Scientist: A tyrosine sits among charged side chains on one helix of our target, a bacterial helix-turn-helix domain-containing protein, and a 94-residue minibinder is modelled against it.

The target sequence is: MSTEPWVTAEHVAQHLGVAKDTVYRWRERKGLPAHRVGRLWKFQLSEVDDWVRAGGANEDATESGSQHT

The starting binder is: SEPPEGVKLPFGKNYYLAIYYDLGYYKDVGEWLLNLDLIVYETKTDKRVLSTEKRLGKDITDKQIPEVIERIKTFVKNSKDFKEEEFKKFLAKQ

Folding the sequences together gives this model.
């Protein structure tokens, strides 16, 4: 509640309704927001949702890493 | 086209393997377990030709994880080409 939980690529894939390797590919190629924690990439769903709303997942998108404001 | 981030290594002449860590929920044990996501792509197209997982044990240690990865790397390095059935059989033995 006071802090947003860190979630896994599996959770992001379920949240967005895509295959997990799409999450990896979007992180690597389309700027899907992610943070490295040890061996894992971790995500905050608020950042992922903002990236989607900014058009980050579009098929012909240019990268759009804008913050919410 | 660039390979995905993660451990990336050639798998024969026409493919490459990408290895990622993730947590997966396993209903049979009722827990999130560490696994390796193993994805094979065709080098020329970056088309995914295999997406599979290797479940790591509940009690796997930080020392044991590199040993599993090294066994996978050795198998892939010694392979003349990628054959899905041979790779899956290898993974099942690990």
């Amino acid at each position: 509640m006071s802090t947003e939980p860190w979630v896994t690529a599996e959770h992001v894939a379920q949240h967005l309704g895509v295959a997990k390797d799409t999450v990896y590919r979007w992180r690597e190629r389309k700027g899907l927001p992610a943070h490295r924690v040890g061996r894992l990439w971790k995500f905050q769903l608020s950042e992922v949702d903002d990236w989607v709303r900014a058009g980050g997942a579009n098929e012909d998108a240019t990268e759009s890493g804008s913050q919410h404001t | 086209s660039e390979p995905p981030e993660g451990v990336k290594l050639p798998f024969g002449k026409n493919y490459y393997l990408a290895i990622y860590y993730d947590l997966g929920y396993y209903k049979d044990v009722g827990e999130w377990l560490l696994n390796l996501d193993l994805i094979v792509y065709e080098t020329k197209t970056d088309k995914r030709v295999l997406s599979t997982e290797k479940r790591l044990g509940k009690d796997i240690t930080d020392k044991q994880i590199p040993e599993v990865i090294e066994r996978i790397k050795t198998f892939v390095k010694n392979s003349k080409d990628f054959k899905e059935e041979e790779f899956k059989k290898f993974l099942a033995k690990q």

How do they meet?

Colleague: Every structure here is computed, and every verdict on binding comes from scoring those models rather than from measurement. That tyrosine, target Tyr24, lies against the binder's second and third strands, touching Tyr20, Asp37 and Ile39. Binder aspartates pair with target Lys20, Arg29 and Arg39. The starting binder is our first running best, and each mutant is built on whichever design leads at the time.

Scientist: What happens with I39Q and D46E together?

Colleague: This mutant scores far below the start. Binder Ile39 had rested against target Asp21 and Tyr24, while binder Asp46, in a loop, formed a salt bridge with target Arg29. The mutant cannot be placed reliably, so its contacts are unknown and neither swap can be singled out.

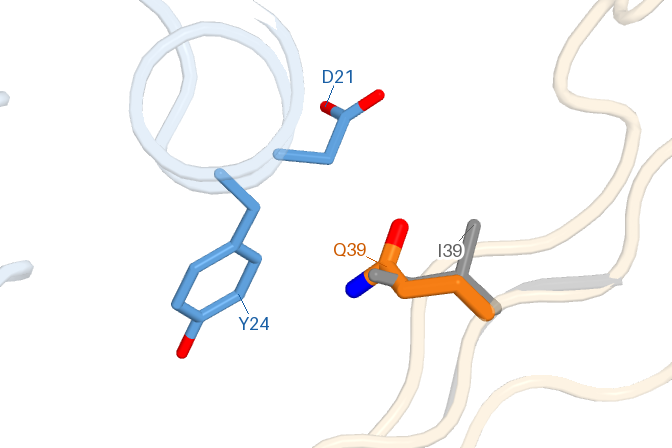
I39Q is laid onto the earlier pose beside target Asp21 and Tyr24, with the old side chain gray, the new one orange and target residues blue. Each close-up shows one of several predicted models, with close polar atoms joined by dashes; only those that persist from model to model count as bonds in the text.

Scientist: And I39Y alone?

Colleague: Predicted binding is improved, and this becomes the running best. Like the isoleucine, binder Tyr39 lies against target Asp21 and Tyr24, but its broad ring plausibly covers them better. Elsewhere, binder Tyr21 gains a backbone hydrogen bond to target Tyr24, while binder Glu5 loses its salt bridge to target Arg27.

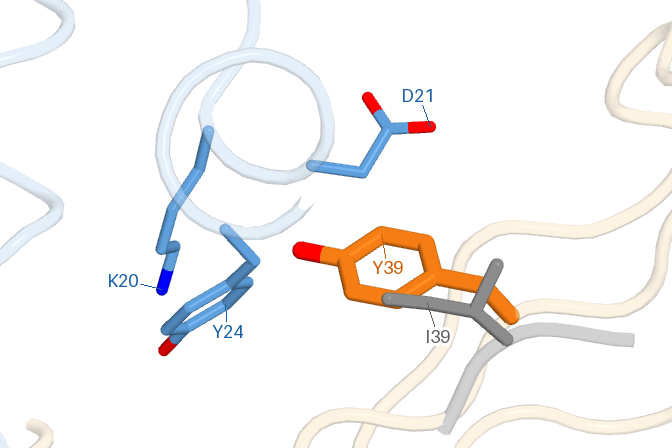
I39Y is shown with target Lys20, Asp21 and Tyr24.

Scientist: How about Y41D with I65Y?

Colleague: Predicted binding is greatly reduced. Binder Tyr41, on the third strand, had hydrogen-bonded to target Asp21 and leaned on target Arg25, and binder Ile65, on the first helix, touched target Arg39. No dependable pose emerges. An aspartate might be repelled by target Asp21, but that is conjecture.

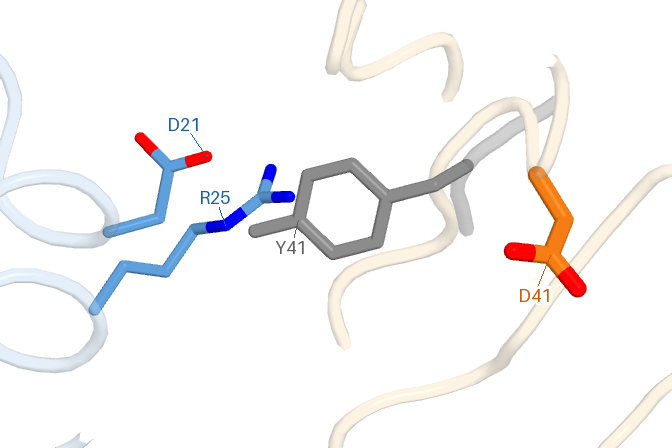
Y41D is overlaid on the earlier pose near target Asp21 and Arg25.

Scientist: Suppose I65Y comes with E5T instead?

Colleague: That scores below the running best. Binder Glu5, in a loop, had touched and hydrogen-bonded to target Trp41, whereas Thr5 finds no lasting partner. Binder Tyr65 stays against target Arg39 and adds a hydrogen bond, but binder Tyr21 loses its backbone bond to target Tyr24. Since this mutant carries I65Y and falls less, Y41D probably contributes to the previous drop.

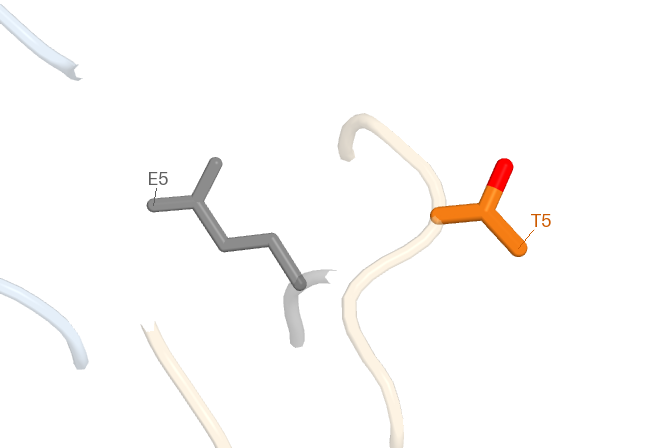
E5T is shown with the old binder laid onto the new pose and no target residue close enough to draw.

Scientist: What do Y21E and P66D do?

Colleague: They score above the running best, and both are carried forward. Binder Tyr21, on the second strand, had touched and hydrogen-bonded to target Arg39, while Pro66, on the binder's helix, had no stable contact. Now Glu21 and Asp66 each form a salt bridge with that arginine, and binder Leu34 settles against target Leu40. The charge pairing seems to outweigh the hydrogen bonds lost to target Tyr24 and Trp41, though the credit belongs to the pair.

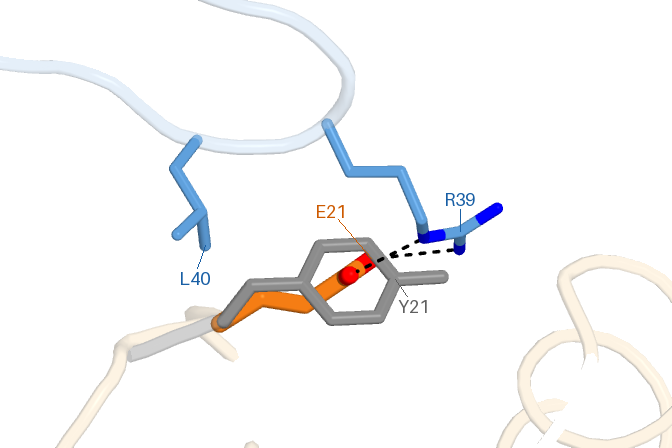
Y21E is shown with target Arg39 and Leu40.

Scientist: What about the neighbouring swap, D22M?

Colleague: Predicted binding is sharply reduced. Binder Asp22 had a salt bridge with target Lys20, and the uncharged methionine lies against target Thr8 and Ala9 instead. Packing is also lost between binder Leu34 and target Leu40, and between binder Asp37 and target Lys20. This lone swap suggests that the lysine needs an acidic partner here, and that nonpolar contact nearby is a poor substitute.

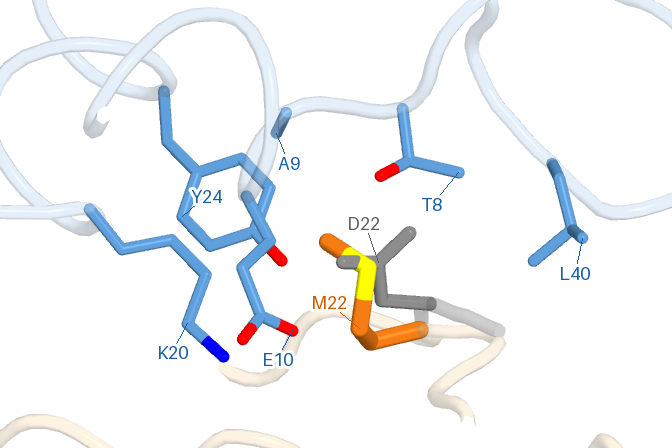
D22M is shown amid target Thr8, Ala9, Glu10, Lys20, Tyr24 and Leu40.

Scientist: How does E5G fare?

Colleague: Predicted binding is essentially unchanged, so the running best keeps Glu5. By now that binder residue simply rests against target Glu28, and glycine only grazes target Arg27 and Glu28. The side chain appears to add little in this design.

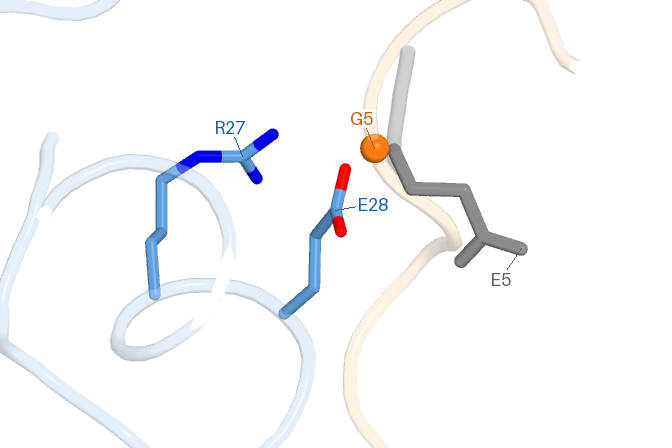
E5G is shown beside target Arg27 and Glu28.

Scientist: And D37N combined with D62L?

Colleague: The mutant scores far below the running best. Binder Asp37, on the third strand, had nestled against target Lys20 and Tyr24, making a salt bridge to the first and a hydrogen bond to the second. Binder Asp62, on the helix, paired with target Arg39. Both swaps remove a negative charge facing a positive one, which may be why the complex has no trustworthy arrangement.

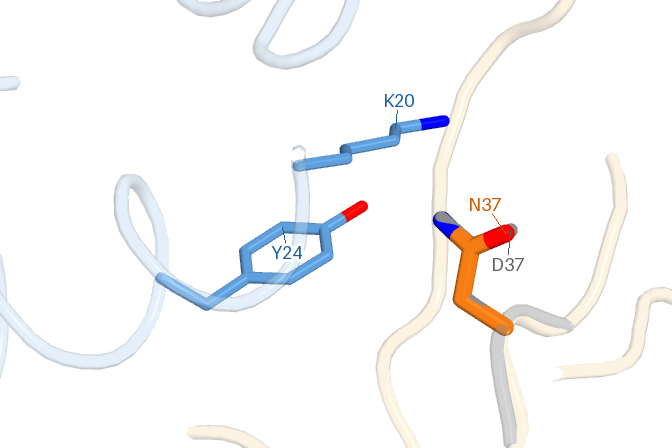
D37N is laid onto the earlier pose beside target Lys20 and Tyr24.

Scientist: What comes of P3L and K44L?

Colleague: They score about level with the running best and are not kept. Both are in binder loops. Pro3 had only brushed target Trp41, Lys44 had no regular partner, and neither leucine holds a target contact, so there is apparently little to gain or lose.

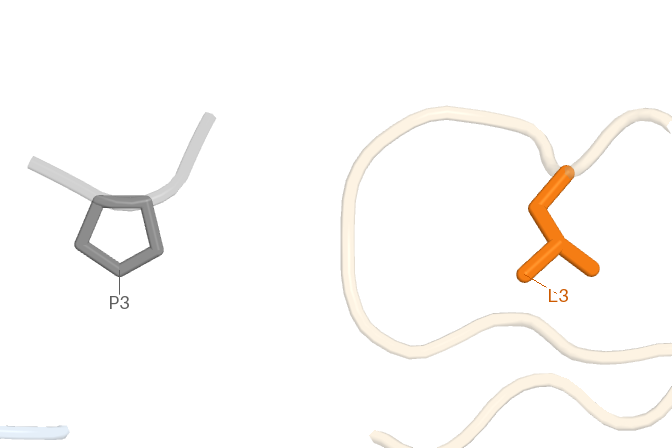
P3L appears with the old binder laid onto the new pose and no target residue within drawing range.

Scientist: Where does D22R with D62E land?

Colleague: It scores far below the running best, with no reliable pose. The original binder aspartates paired with target Lys20 and Arg39, respectively. D62E keeps the charge on a longer side chain, whereas D22R reverses it beside a lysine. Given D22M, position 22 is the likelier cause, though D62E may contribute.

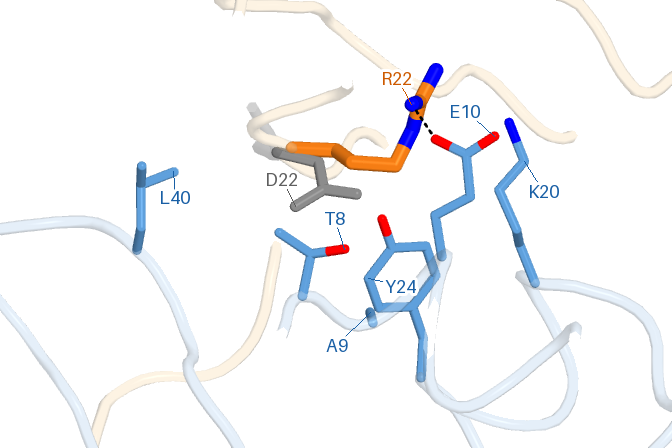
D22R is shown with target Thr8, Ala9, Glu10, Lys20, Tyr24 and Leu40.

Scientist: What about L34Q plus D66K?

Colleague: Predicted binding is reduced by a wide margin. On the binder's third strand, Gln34 gives up the leucine's nonpolar contact with target Leu40. Binder Lys66 puts a positive charge near target Arg39, where there had been a salt bridge. Binder Asp22 also gains a hydrogen bond to target Tyr24 but loses its packing against target Lys20. Either swap could be costly.

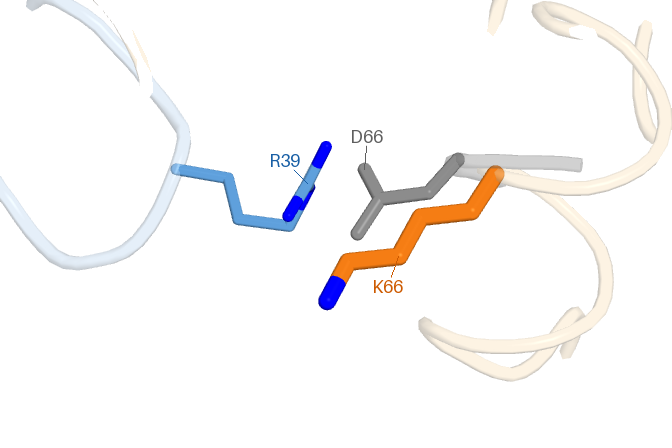
D66K is shown next to target Arg39.

Scientist: And E2N by itself?

Colleague: It leaves predicted binding about unchanged, and the running best stands. Neither glutamate nor asparagine engages the target consistently from this loop at the binder's amino terminus, which fits the result.

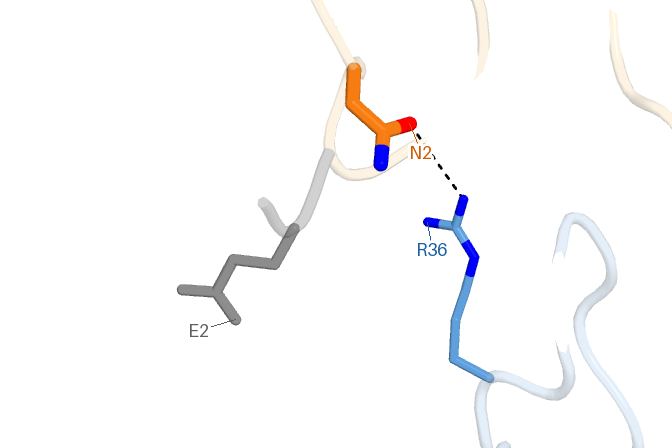
E2N is shown near target Arg36, with the old binder laid onto the new pose.

Scientist: How do E21D and Y39F compare with the running best?

Colleague: Together they score below it. Binder Asp21 keeps the salt bridge to target Arg39 and also lies against it, while binder Phe39 still touches target Asp21 and Tyr24. Binder Glu5 even regains its salt bridge to target Arg27. The contacts don't explain the decline, which could reflect the shorter acid, the missing hydroxyl or both.

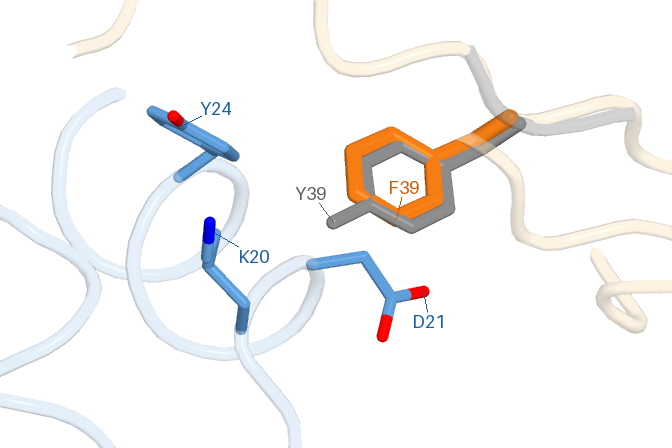
Y39F is shown with target Lys20, Asp21 and Tyr24.

Scientist: What if Y39W is paired with G6L?

Colleague: Predicted binding is heavily reduced. Binder Trp39 reaches target Lys20 as well as Asp21 and Tyr24, while binder Asp22 loses its packing against that lysine. In the binder's loop, Gly6 had a backbone hydrogen bond to target Glu28, which Leu6 hardly reaches. Binder Tyr20 also loses hold of Glu28, and binder Lys8 ends up near the like charge of target Arg29. Extra bulk at either position may be displacing its neighbours.

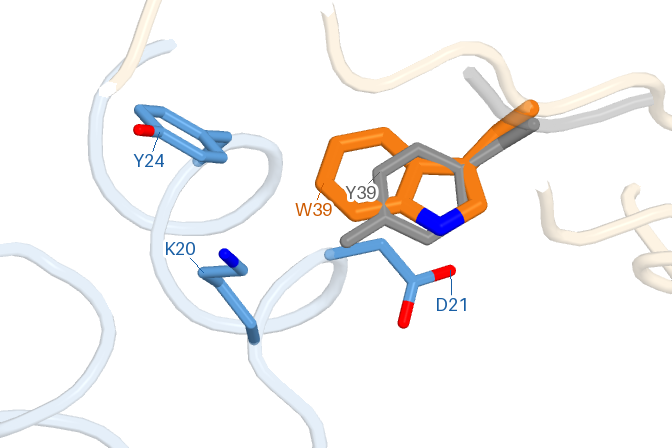
Y39W is shown with target Lys20, Asp21 and Tyr24.

Scientist: What is the result of D46L with D66Y?

Colleague: This pair scores far below the running best. Binder Asp46 had salt bridges with target Arg25 and Arg29, plus packing and a backbone hydrogen bond with Arg25. Binder Asp66 paired with target Arg39. Neither replacement keeps a steady contact, and binder Tyr41 comes away from target Arg25. Taking acidic partners from these arginines is the likely cost.

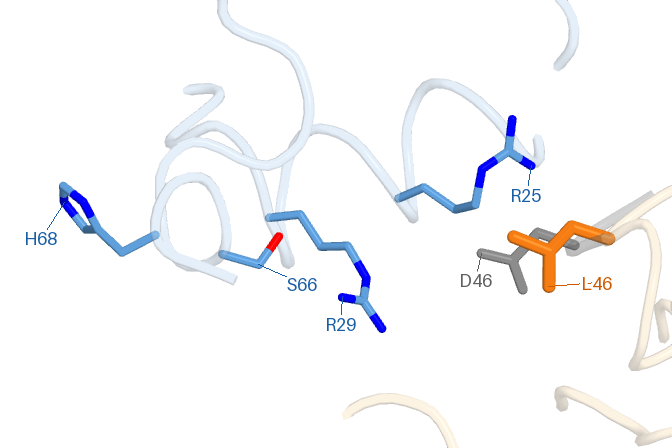
D46L is shown with target Arg25, Arg29, Ser66 and His68.

Scientist: And D37I alongside Y41H?

Colleague: Predicted binding is much reduced, and the pose is too uncertain to read. Isoleucine cannot supply binder Asp37's salt bridge to target Lys20 or its hydrogen bond to target Tyr24. Histidine may not span target Asp21 and Arg25 as binder Tyr41 does. The two effects can't be separated.

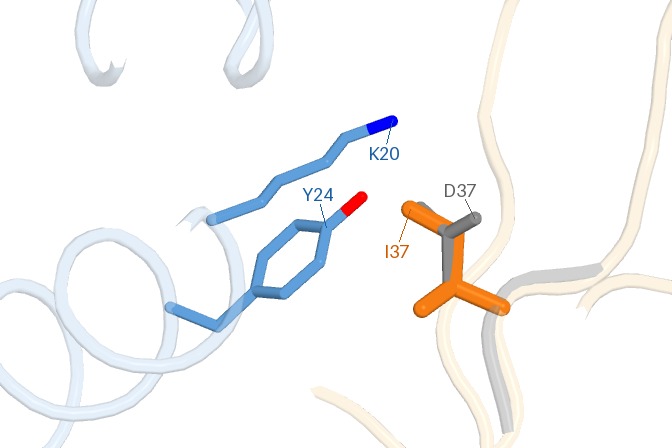
D37I is overlaid on the earlier pose near target Lys20 and Tyr24.

Scientist: What happens with P3S and L23E?

Colleague: Predicted binding is improved, making this the running best. On the binder's second strand, Glu23 keeps the leucine's contact with target Leu40 and adds a salt bridge to target Lys42. Glutamate suits such a spot because its carbon stem can pack while its tip pairs with a charge. Binder Ser3 just loses the proline's faint touch on target Trp41. L23E is therefore the likelier contributor, though no mutant isolates it.

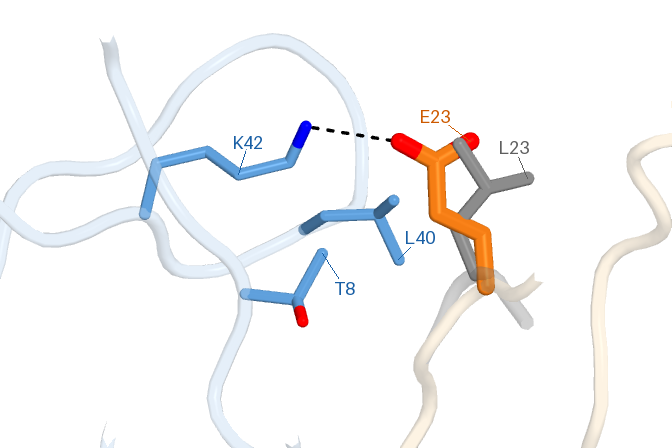
L23E is shown with target Thr8, Leu40 and Lys42.

Scientist: Which design is best overall?

Colleague: That one, which scores far above the start and has a confidently predicted interface. It carries P3S, Y21E, L23E, I39Y and P66D.

Its sequence is: SESPEGVKLPFGKNYYLAIYEDEGYYKDVGEWLLNLDLYVYETKTDKRVLSTEKRLGKDITDKQIDEVIERIKTFVKNSKDFKEEEFKKFLAKQ

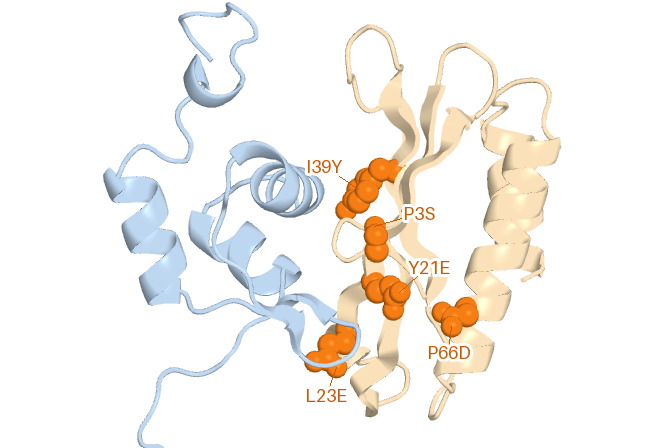
The whole final complex shows the target in pale blue and the binder in pale orange, with side chains that differ from the start as orange spheres.

Scientist: So what does this target want from a binder?

Colleague: The predictions favor acids placed against its lysines and arginines. Binder Asp22 and Asp37 meet target Lys20, binder Glu21, Asp62 and Asp66 surround target Arg39, binder Asp46 spans target Arg25 and Arg29, and binder Glu23 reaches target Lys42. Asp22 has the cleanest evidence, since the others change only in pairs.

They also favor tyrosines over the target's helix. Binder Tyr39 covers target Asp21 and Tyr24 and outscores isoleucine, with Tyr20 and Tyr41 adding packing and hydrogen bonds. In the model, nonpolar Leu34 and Ile65 of the binder rest on target Leu40 and Arg39, while binder Arg48 and Lys8 answer the target's own acids, Asp21 and Glu28.

The predictions argue against neutralizing or reversing the paired acids, and no mutant that replaces binder Tyr39 or Tyr41 holds its score, although each carries a second swap. Binder positions 2, 3, 5 and 44 look more forgiving. Aromatic cover around target Tyr24, bordered by well-placed negative charges, is the pattern to preserve.